Client: The target is lipid A deacylase from Pseudomonadaceae, and the site spans several of its strands and loops.

Its sequence is: MKTISTVITAILLTIPTIPLAQDYSTSSKEISNNTTYHLNAGVAVGATDAGDMTYRFAIAAPWNVNWLNSTVGYVSGYWDFGYTYWEGGDAAAGNHSLAVAPVFTYNFNTNSQIKPYIEVAIGVAAFSRTRVSNKKLGSAFNFEDRLGLGITFLERQKLGVRVMHYSNGGIKKPNQGVNNYSLFYSYAF

The starting nanobody is: QVQLQESGGGLVQAGGSLRLSCAASGSDYNYVIMGWYRQAPGKQRELVAAITEEGFTNYANSVKGRFTISRDNAANTVYLQMNSLKPEDTAVYYCNVTVQYDNSYRRGYWGQGTQVTVSS

Computed backbone of the complex, before any changes:
Amino acid sequence: MKTISTVITAILLTIPTIPLAQDYSTSSKEISNNTTYHLNAGVAVGATDAGDMTYRFAIAAPWNVNWLNSTVGYVSGYWDFGYTYWEGGDAAAGNHSLAVAPVFTYNFNTNSQIKPYIEVAIGVAAFSRTRVSNKKLGSAFNFEDRLGLGITFLERQKLGVRVMHYSNGGIKKPNQGVNNYSLFYSYAF
Amino acid sequence: QVQLQESGGGLVQAGGSLRLSCAASGSDYNYVIMGWYRQAPGKQRELVAAITEEGFTNYANSVKGRFTISRDNAANTVYLQMNSLKPEDTAVYYCNVTVQYDNSYRRGYWGQGTQVTVSS
């Protein structure tokens, strides 16, 4: 409640606003052309190691950067803000989490409408309960680690798979950690 | 709309040289990659050389040491200097440019192609 909201707010305030700074770069073309794609909205369906279903809704804000540009690919990224519902197993009620992460992408150049990318992130999550699926997290606060593979297609759409790992990093015991394996779709608007 | 104007092709004897150029216009966004592909009859289109806005280059192994790519960012023009030409370099050469739009989306644009013929 207050503590979860305070942690999320503090993380958001301390994370640099790289996308805004990049928009004010020395290139007058990029500065003068406001984007029509400020946000992505996404959904994901997944499962824990125990087979308990997960459902995620997320809003993302792209950084629109072009780092390490090469003929093979380039680095970009986005801020991700996600809500996940975790179905309860036989012995546990369902759970809820809110997460925020800076997500880094490596985007491959192709001559087709399908643009593959890889994503990685380390973020933070707050759970409403310390037990999720068949795992004891020990804390409402957890790190959210992400590794994903996806494609961007038709300019605005993304489809892919993710593995996410949640743990408290040893701050409290128990710290069993939980994995979420998901398929996701998102749309830029 | 992005427009590509290619020039510099033609007929040349083996061992000779040609210089291709391609001027791009029509985008408010930067041309983050410019380059050349080629397609010989009965073969798939292949990369010859590409250069990023920052000057990083990539060459096909078959042309390394013989071809040099360069670009003029102020003129949005890419050049391919082709030296020590061989009959197997005979192909239609296509200019290709990549523009990066918002949402980190990239789109490629192709020229109409220019014939390069190397006679023995």

How do they meet?

Consultant: All structures and binding outcomes here are computed predictions, not measurements. Numbering runs sequentially along each chain. Of the nanobody's binding loops, CDR1 and CDR2 meet target Asn69 to Thr71, while CDR3 reaches target Asn40, Tyr74, Ser76 and Glu155, among others.

Client: What does the binder mutation Tyr101→Lys do in CDR3?

Consultant: It scores far below the start. Tyr101 has no steady target contact, yet with lysine the binder cannot be placed reliably. The contacts don't explain why.

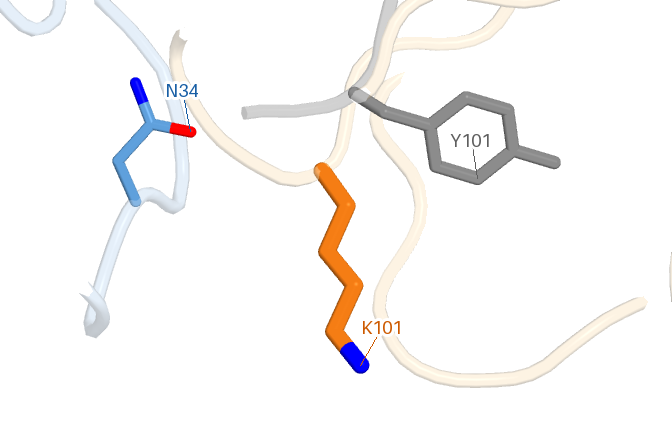
Tyr101→Lys near target Asn34, with the old side chain gray, the new one orange and the target's residues blue. These views use one predicted model apiece and draw its polar contacts as dashes; the description keeps to bonds found in a majority of the models.

Client: And Asn103→Ser, in the same loop?

Consultant: It is predicted to bind far worse. Asn103 hydrogen-bonds to target Asn40 and Asn64 and rests against Pro62. Serine leaves no dependable pose, perhaps because it lacks the amide's reach.

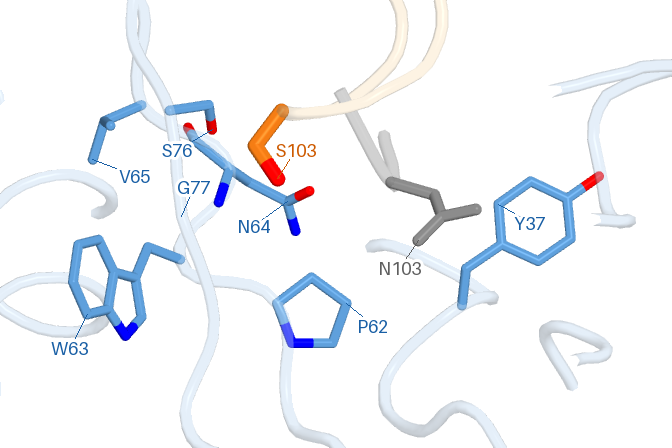
Asn103→Ser, overlaid on the earlier pose, near target Pro62 and Asn64.

Client: What about Glu54→Ser in CDR2 with Gly108→Asp in CDR3?

Consultant: The predicted effect is positive, and both carry forward. Ser54 gives up glutamate's hydrogen bond to target Asn69, while Asp108 newly brushes target Thr110 and Asn111. The benefit may be indirect: binder Glu53 gains a hydrogen bond to target Asn66, and binder Asn103 one to target Glu155's backbone.

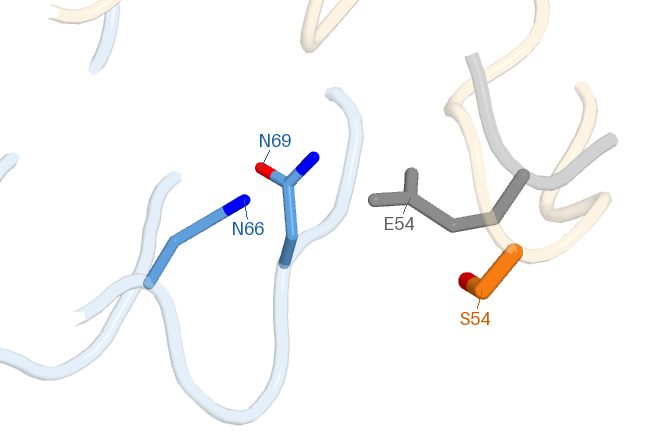
Glu54→Ser beside target Asn66 and Asn69.

Client: How do Tyr101→Asn and Asp108→Tyr fare?

Consultant: This candidate scores below the best design so far. Position 101 trades one faint contact patch for another, while Tyr108 settles against target Thr110 and Asn111. However, binder Gln100 and Arg106 lose hydrogen bonds to target Val65 and Asn66, which may outweigh the new packing.

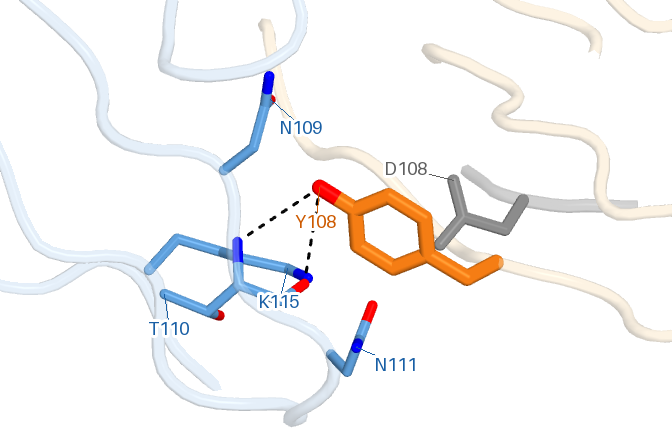
Asp108→Tyr beside target Thr110 and Asn111.

Client: And Tyr105→Thr in CDR3?

Consultant: It is expected to hurt greatly. The ring lies against target Lys115, Thr152 and Glu155, and with threonine no convincing pose emerges. A short, branched side chain probably cannot cover that surface.

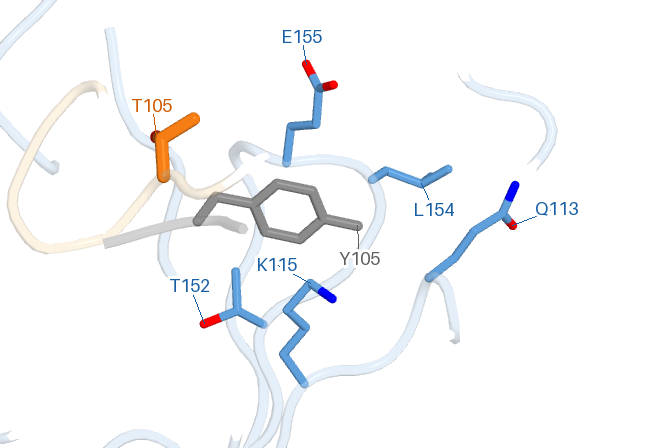
Tyr105→Thr near target Lys115, Thr152 and Glu155.

Client: What about its neighbor, Ser104→Asp?

Consultant: That is computed to be favorable, and it is kept. Aspartate preserves serine's hydrogen bonds to target Tyr74 and Ser76 and adds packing against target Asn107. Binder Asn103 also gains a backbone bond to target Lys158. A compact carboxylate seems to suit these polar surroundings.

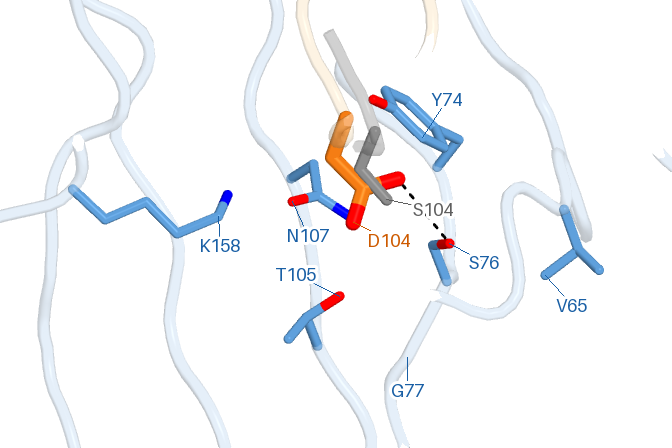
Ser104→Asp among target Tyr74, Ser76, Asn107 and Lys158.

Client: Suppose Asn103→Asp comes with Tyr105→Met?

Consultant: The predicted effect is strongly negative. Asn103 now bonds to target Asn40, Asn64, Glu155 and Lys158, and Tyr105 covers a patch including target Gln113 and Phe153. The candidate has no trustworthy pose. Losing the amide's donor group or the ring could be responsible.

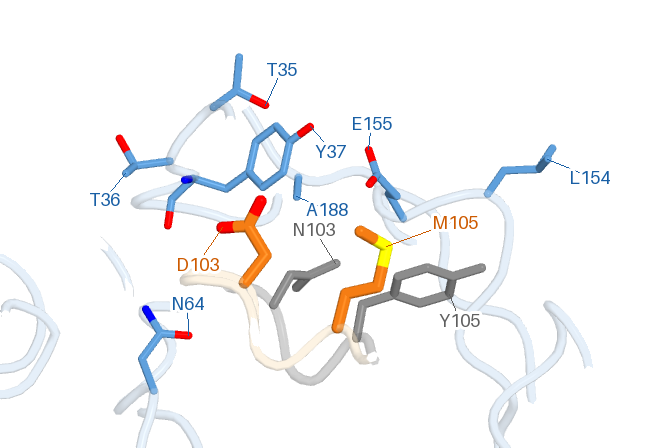
Asn103→Asp and Tyr105→Met, overlaid on the earlier pose, near target Tyr37, Asn64 and Glu155.

Client: And Ser27→His in CDR1 with Asn103→Gln?

Consultant: They score far below the best design so far. Position 27 stays out of steady contact. The longer amide at 103 bonds to target Trp63, Gly77 and Ser76 but leaves Asn40. The binder shifts and its Asp102 loses target Thr36 and Tyr37, suggesting that the extra length displaces the loop.

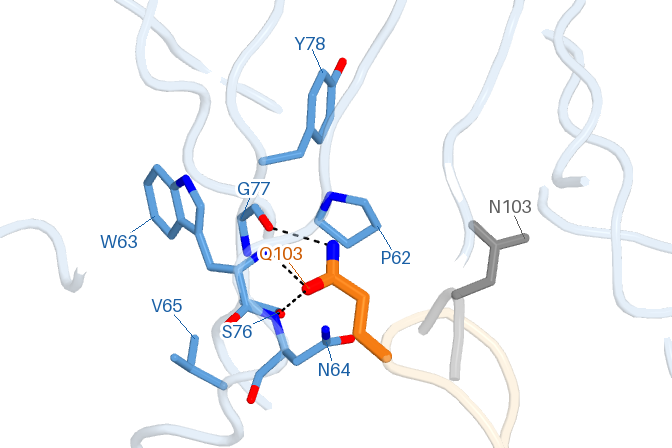
Asn103→Gln among target Trp63, Asn64, Ser76 and Gly77.

Client: What does Asp104→Asn do?

Consultant: It is predicted to bind worse. The neutral amide keeps the bonds to target Tyr74 and Ser76 and adds others to Asn64 and Gly77. Yet binder residues 102, 103 and 105 each lose a hydrogen bond, so the local gain apparently costs the surrounding loop.

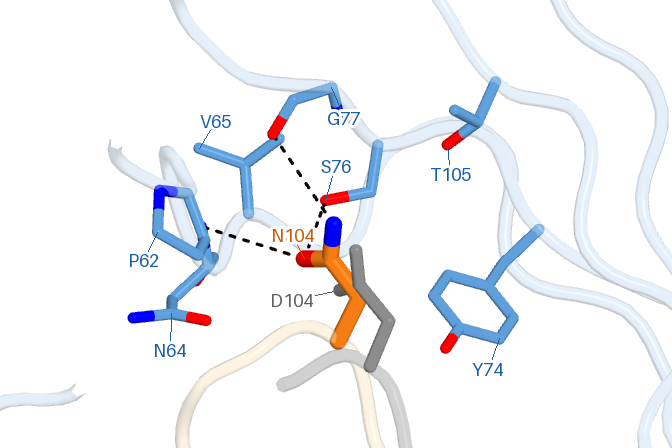
Asp104→Asn among target Asn64, Tyr74, Ser76 and Gly77.

Client: How about Phe56→Leu in CDR2 with Asp104→Gln?

Consultant: The pair is computed to be unfavorable. Phenylalanine covers target Ser70 and Thr71, whereas the smaller leucine covers only Ser70. Gln104 loses the bonds to target Tyr74 and Ser76 and merely grazes Pro62. Either loss could matter.

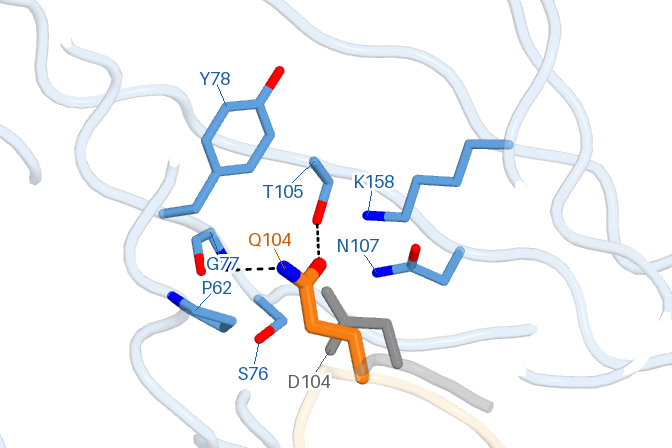
Asp104→Gln near target Pro62, Ser76 and Asn107.

Client: And Ile33→Tyr in CDR1 with Asn103→Asp?

Consultant: They are expected to hurt badly, and no reliable pose remains. Ile33 only skims the target's Asn69 to Thr71 loop, where a ring might crowd. Aspartate again puts a charge into Asn103's hydrogen-bond network, making it a suspect, though it is not tested alone.

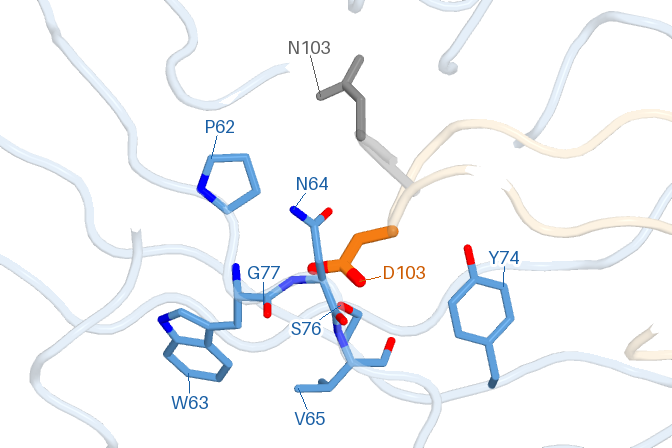
Asn103→Asp, overlaid on the earlier pose, near target Pro62, Asn64 and Tyr74.

Client: What of Asn30→Asp in CDR1 with Tyr105→Leu?

Consultant: This candidate is predicted to bind better, and both mutations stay. Position 30 has no steady contact either way. The pose shifts: Leu105 leaves tyrosine's patch around target Gln113 for Thr35 and Tyr37, keeping Glu155. Binder Asn103 trades bonds to target Glu155 and Lys158 for packing against Tyr37 and Pro62. Leucine's nonpolar bulk may suit this seating, but Asp30 could contribute too.

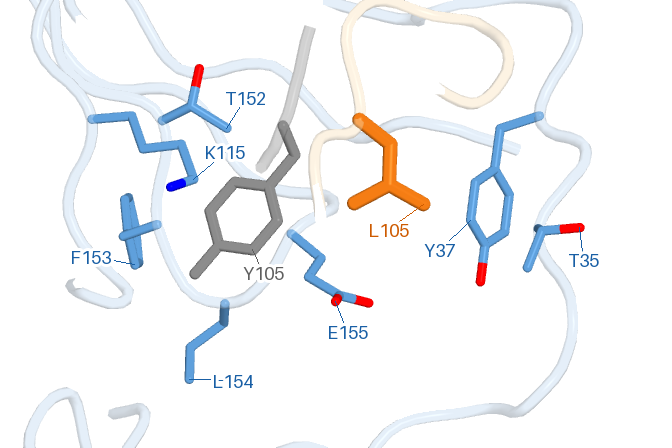
Tyr105→Leu near target Thr35, Tyr37 and Glu155.

Client: What happens with Thr98→Lys, at the base of CDR3?

Consultant: It scores far below the best design so far. Threonine has no steady contact, while lysine reaches target Asn109, Thr110 and Asn111. The binder moves, and its Thr52 and Glu53 lose contacts at target Asn69 and Asn66. The long side chain seems to gain its hold at CDR2's expense.

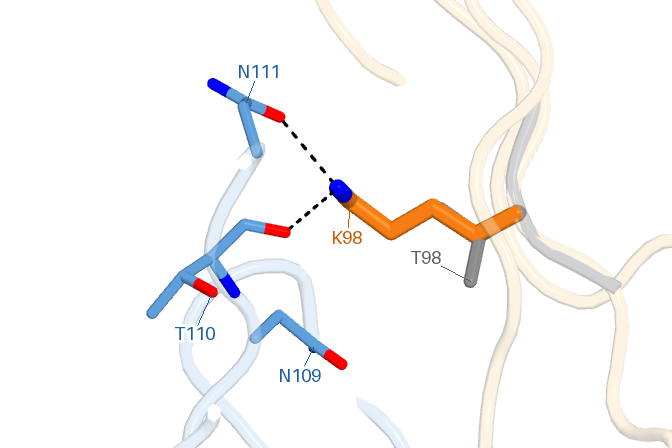
Thr98→Lys, with the old binder overlaid on the new pose, near target Asn109, Thr110 and Asn111.

Client: And Asp102→Ser in CDR3?

Consultant: The predicted effect is strongly negative. Aspartate rests against target Asn64, which serine only brushes. Binder Asn103 swaps target Asn40 and Tyr37 for other partners, and binder Gln100 loses target Val65. Asp102 may therefore keep the loop aligned.

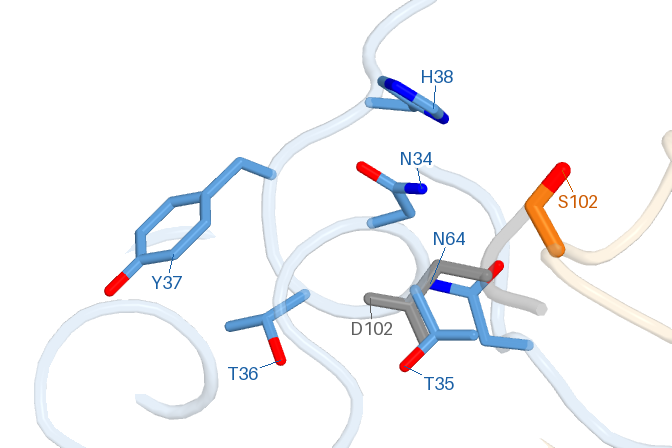
Asp102→Ser near target Thr35, Tyr37 and Asn64.

Client: How about Asn58→Asp in CDR2 with Leu105→Tyr?

Consultant: They are expected to hurt. Position 58 keeps its hydrogen bond and packing at target Thr71, but the restored tyrosine holds only target Glu155, losing Thr35 and Tyr37. That fits a preference for leucine, although the new charge at 58 may also count.

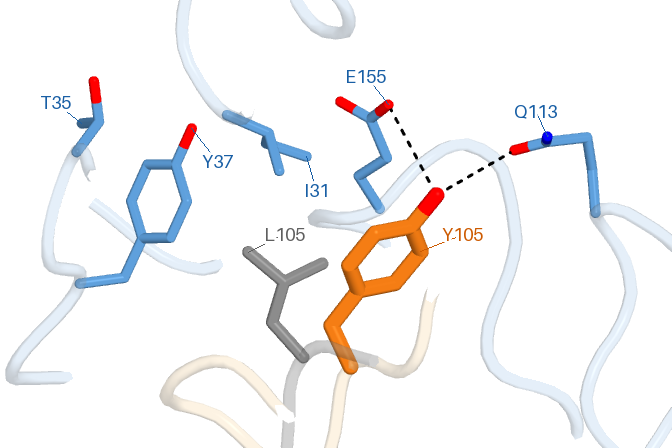
Leu105→Tyr near target Thr35, Tyr37 and Glu155.

Client: What if Thr98→Lys and Asp102→Ser are combined?

Consultant: The combination is computed to be highly unfavorable, like each alone. Lys98 again reaches the loop around target Thr110, now near the like charge of target Lys115, and Ser102 loses target Asn64. The pose shifts, and new salt bridges from binder Asp104 and Asp108 apparently cannot offset lost contacts at target Val65, Asn66 and Asn69.

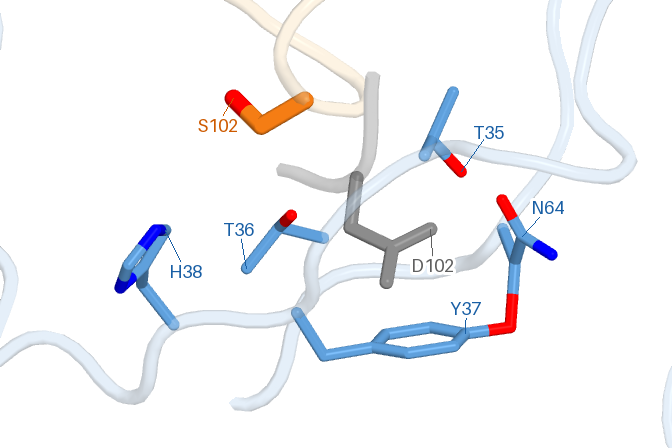
Asp102→Ser near target Thr35, Thr36, His38 and Asn64.

Client: And Glu53→Pro in CDR2?

Consultant: It is predicted to bind far worse. Glutamate hydrogen-bonds to target Asn66 and Asn69, and with proline the placement becomes uncertain. Proline removes those acceptors and may also distort the loop.

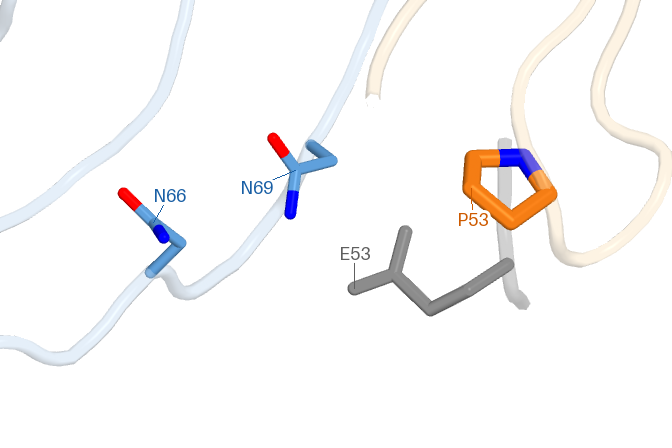
Glu53→Pro beside target Asn66 and Asn69.

Client: What about Glu53→Asp with Asn103→Ser?

Consultant: They score far below the best design so far. Asp53 preserves the bonds to target Asn66 and Asn69. Ser103 abandons target Tyr37, Asn40, Pro62 and Asn64 for a backbone bond to Tyr74, and binder Asp104 loses target Ser76. Serine is the likelier cause, given its earlier result alone.

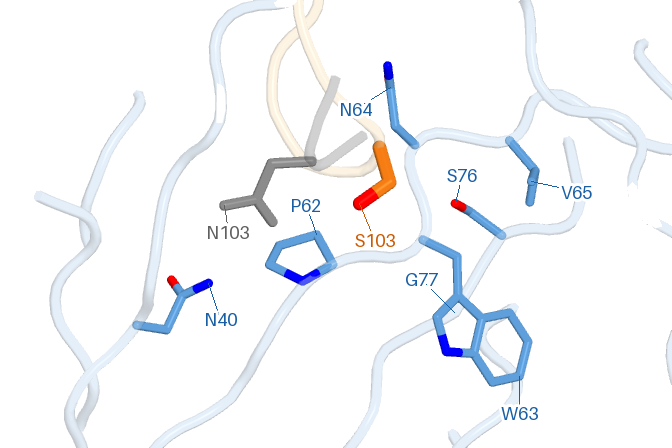
Asn103→Ser near target Asn40, Pro62, Asn64 and Ser76.

Client: Which design is best overall?

Consultant: The one carrying Asn30→Asp, Glu54→Ser, Ser104→Asp, Tyr105→Leu and Gly108→Asp. It is predicted to bind far better than the start, with a confidently modelled interface.

Its sequence is: QVQLQESGGGLVQAGGSLRLSCAASGSDYDYVIMGWYRQAPGKQRELVAAITESGFTNYANSVKGRFTISRDNAANTVYLQMNSLKPEDTAVYYCNVTVQYDNDLRRDYWGQGTQVTVSS

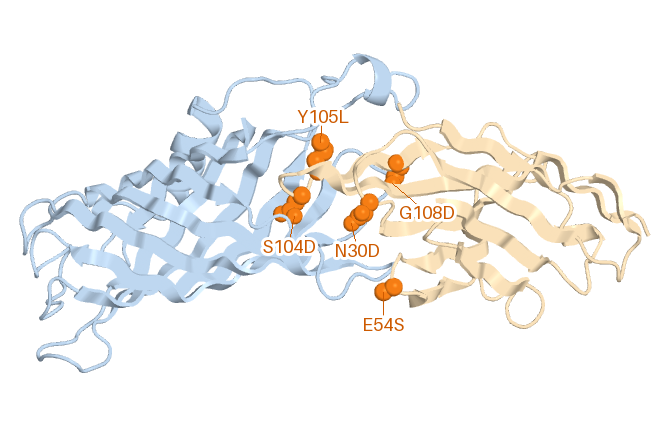
The final complex, with the target pale blue, the binder pale orange and side chains that differ from the start as orange spheres.

Client: So what does this target want from a binder?

Consultant: The predictions favor a largely polar CDR3 with closely fitted side chains. That means Asp102 against target Asn64, Asn103's short amide at target Tyr37 and Asn40, and Asp104's compact carboxylate at target Ser76. Position 105 appears to need nonpolar bulk, with leucine against target Thr35 and Tyr37 in the best design. Binder Gln100 and Arg106 lie against target Tyr74, and binder Arg107 pairs with target Glu155, though no candidate varies them.

In CDR2, the predictions favor an acceptor such as Glu53 for target Asn66 and Asn69, with binder Thr52, Phe56 and Asn58 covering target Asn69 to Thr71.

They disfavor replacing Asn103, serine at 102, amides at 104, threonine at 105, proline at 53 and lysine at 98 or 101. Extra contacts alone are a poor guide, since several candidates gain them, lose established ones and score lower.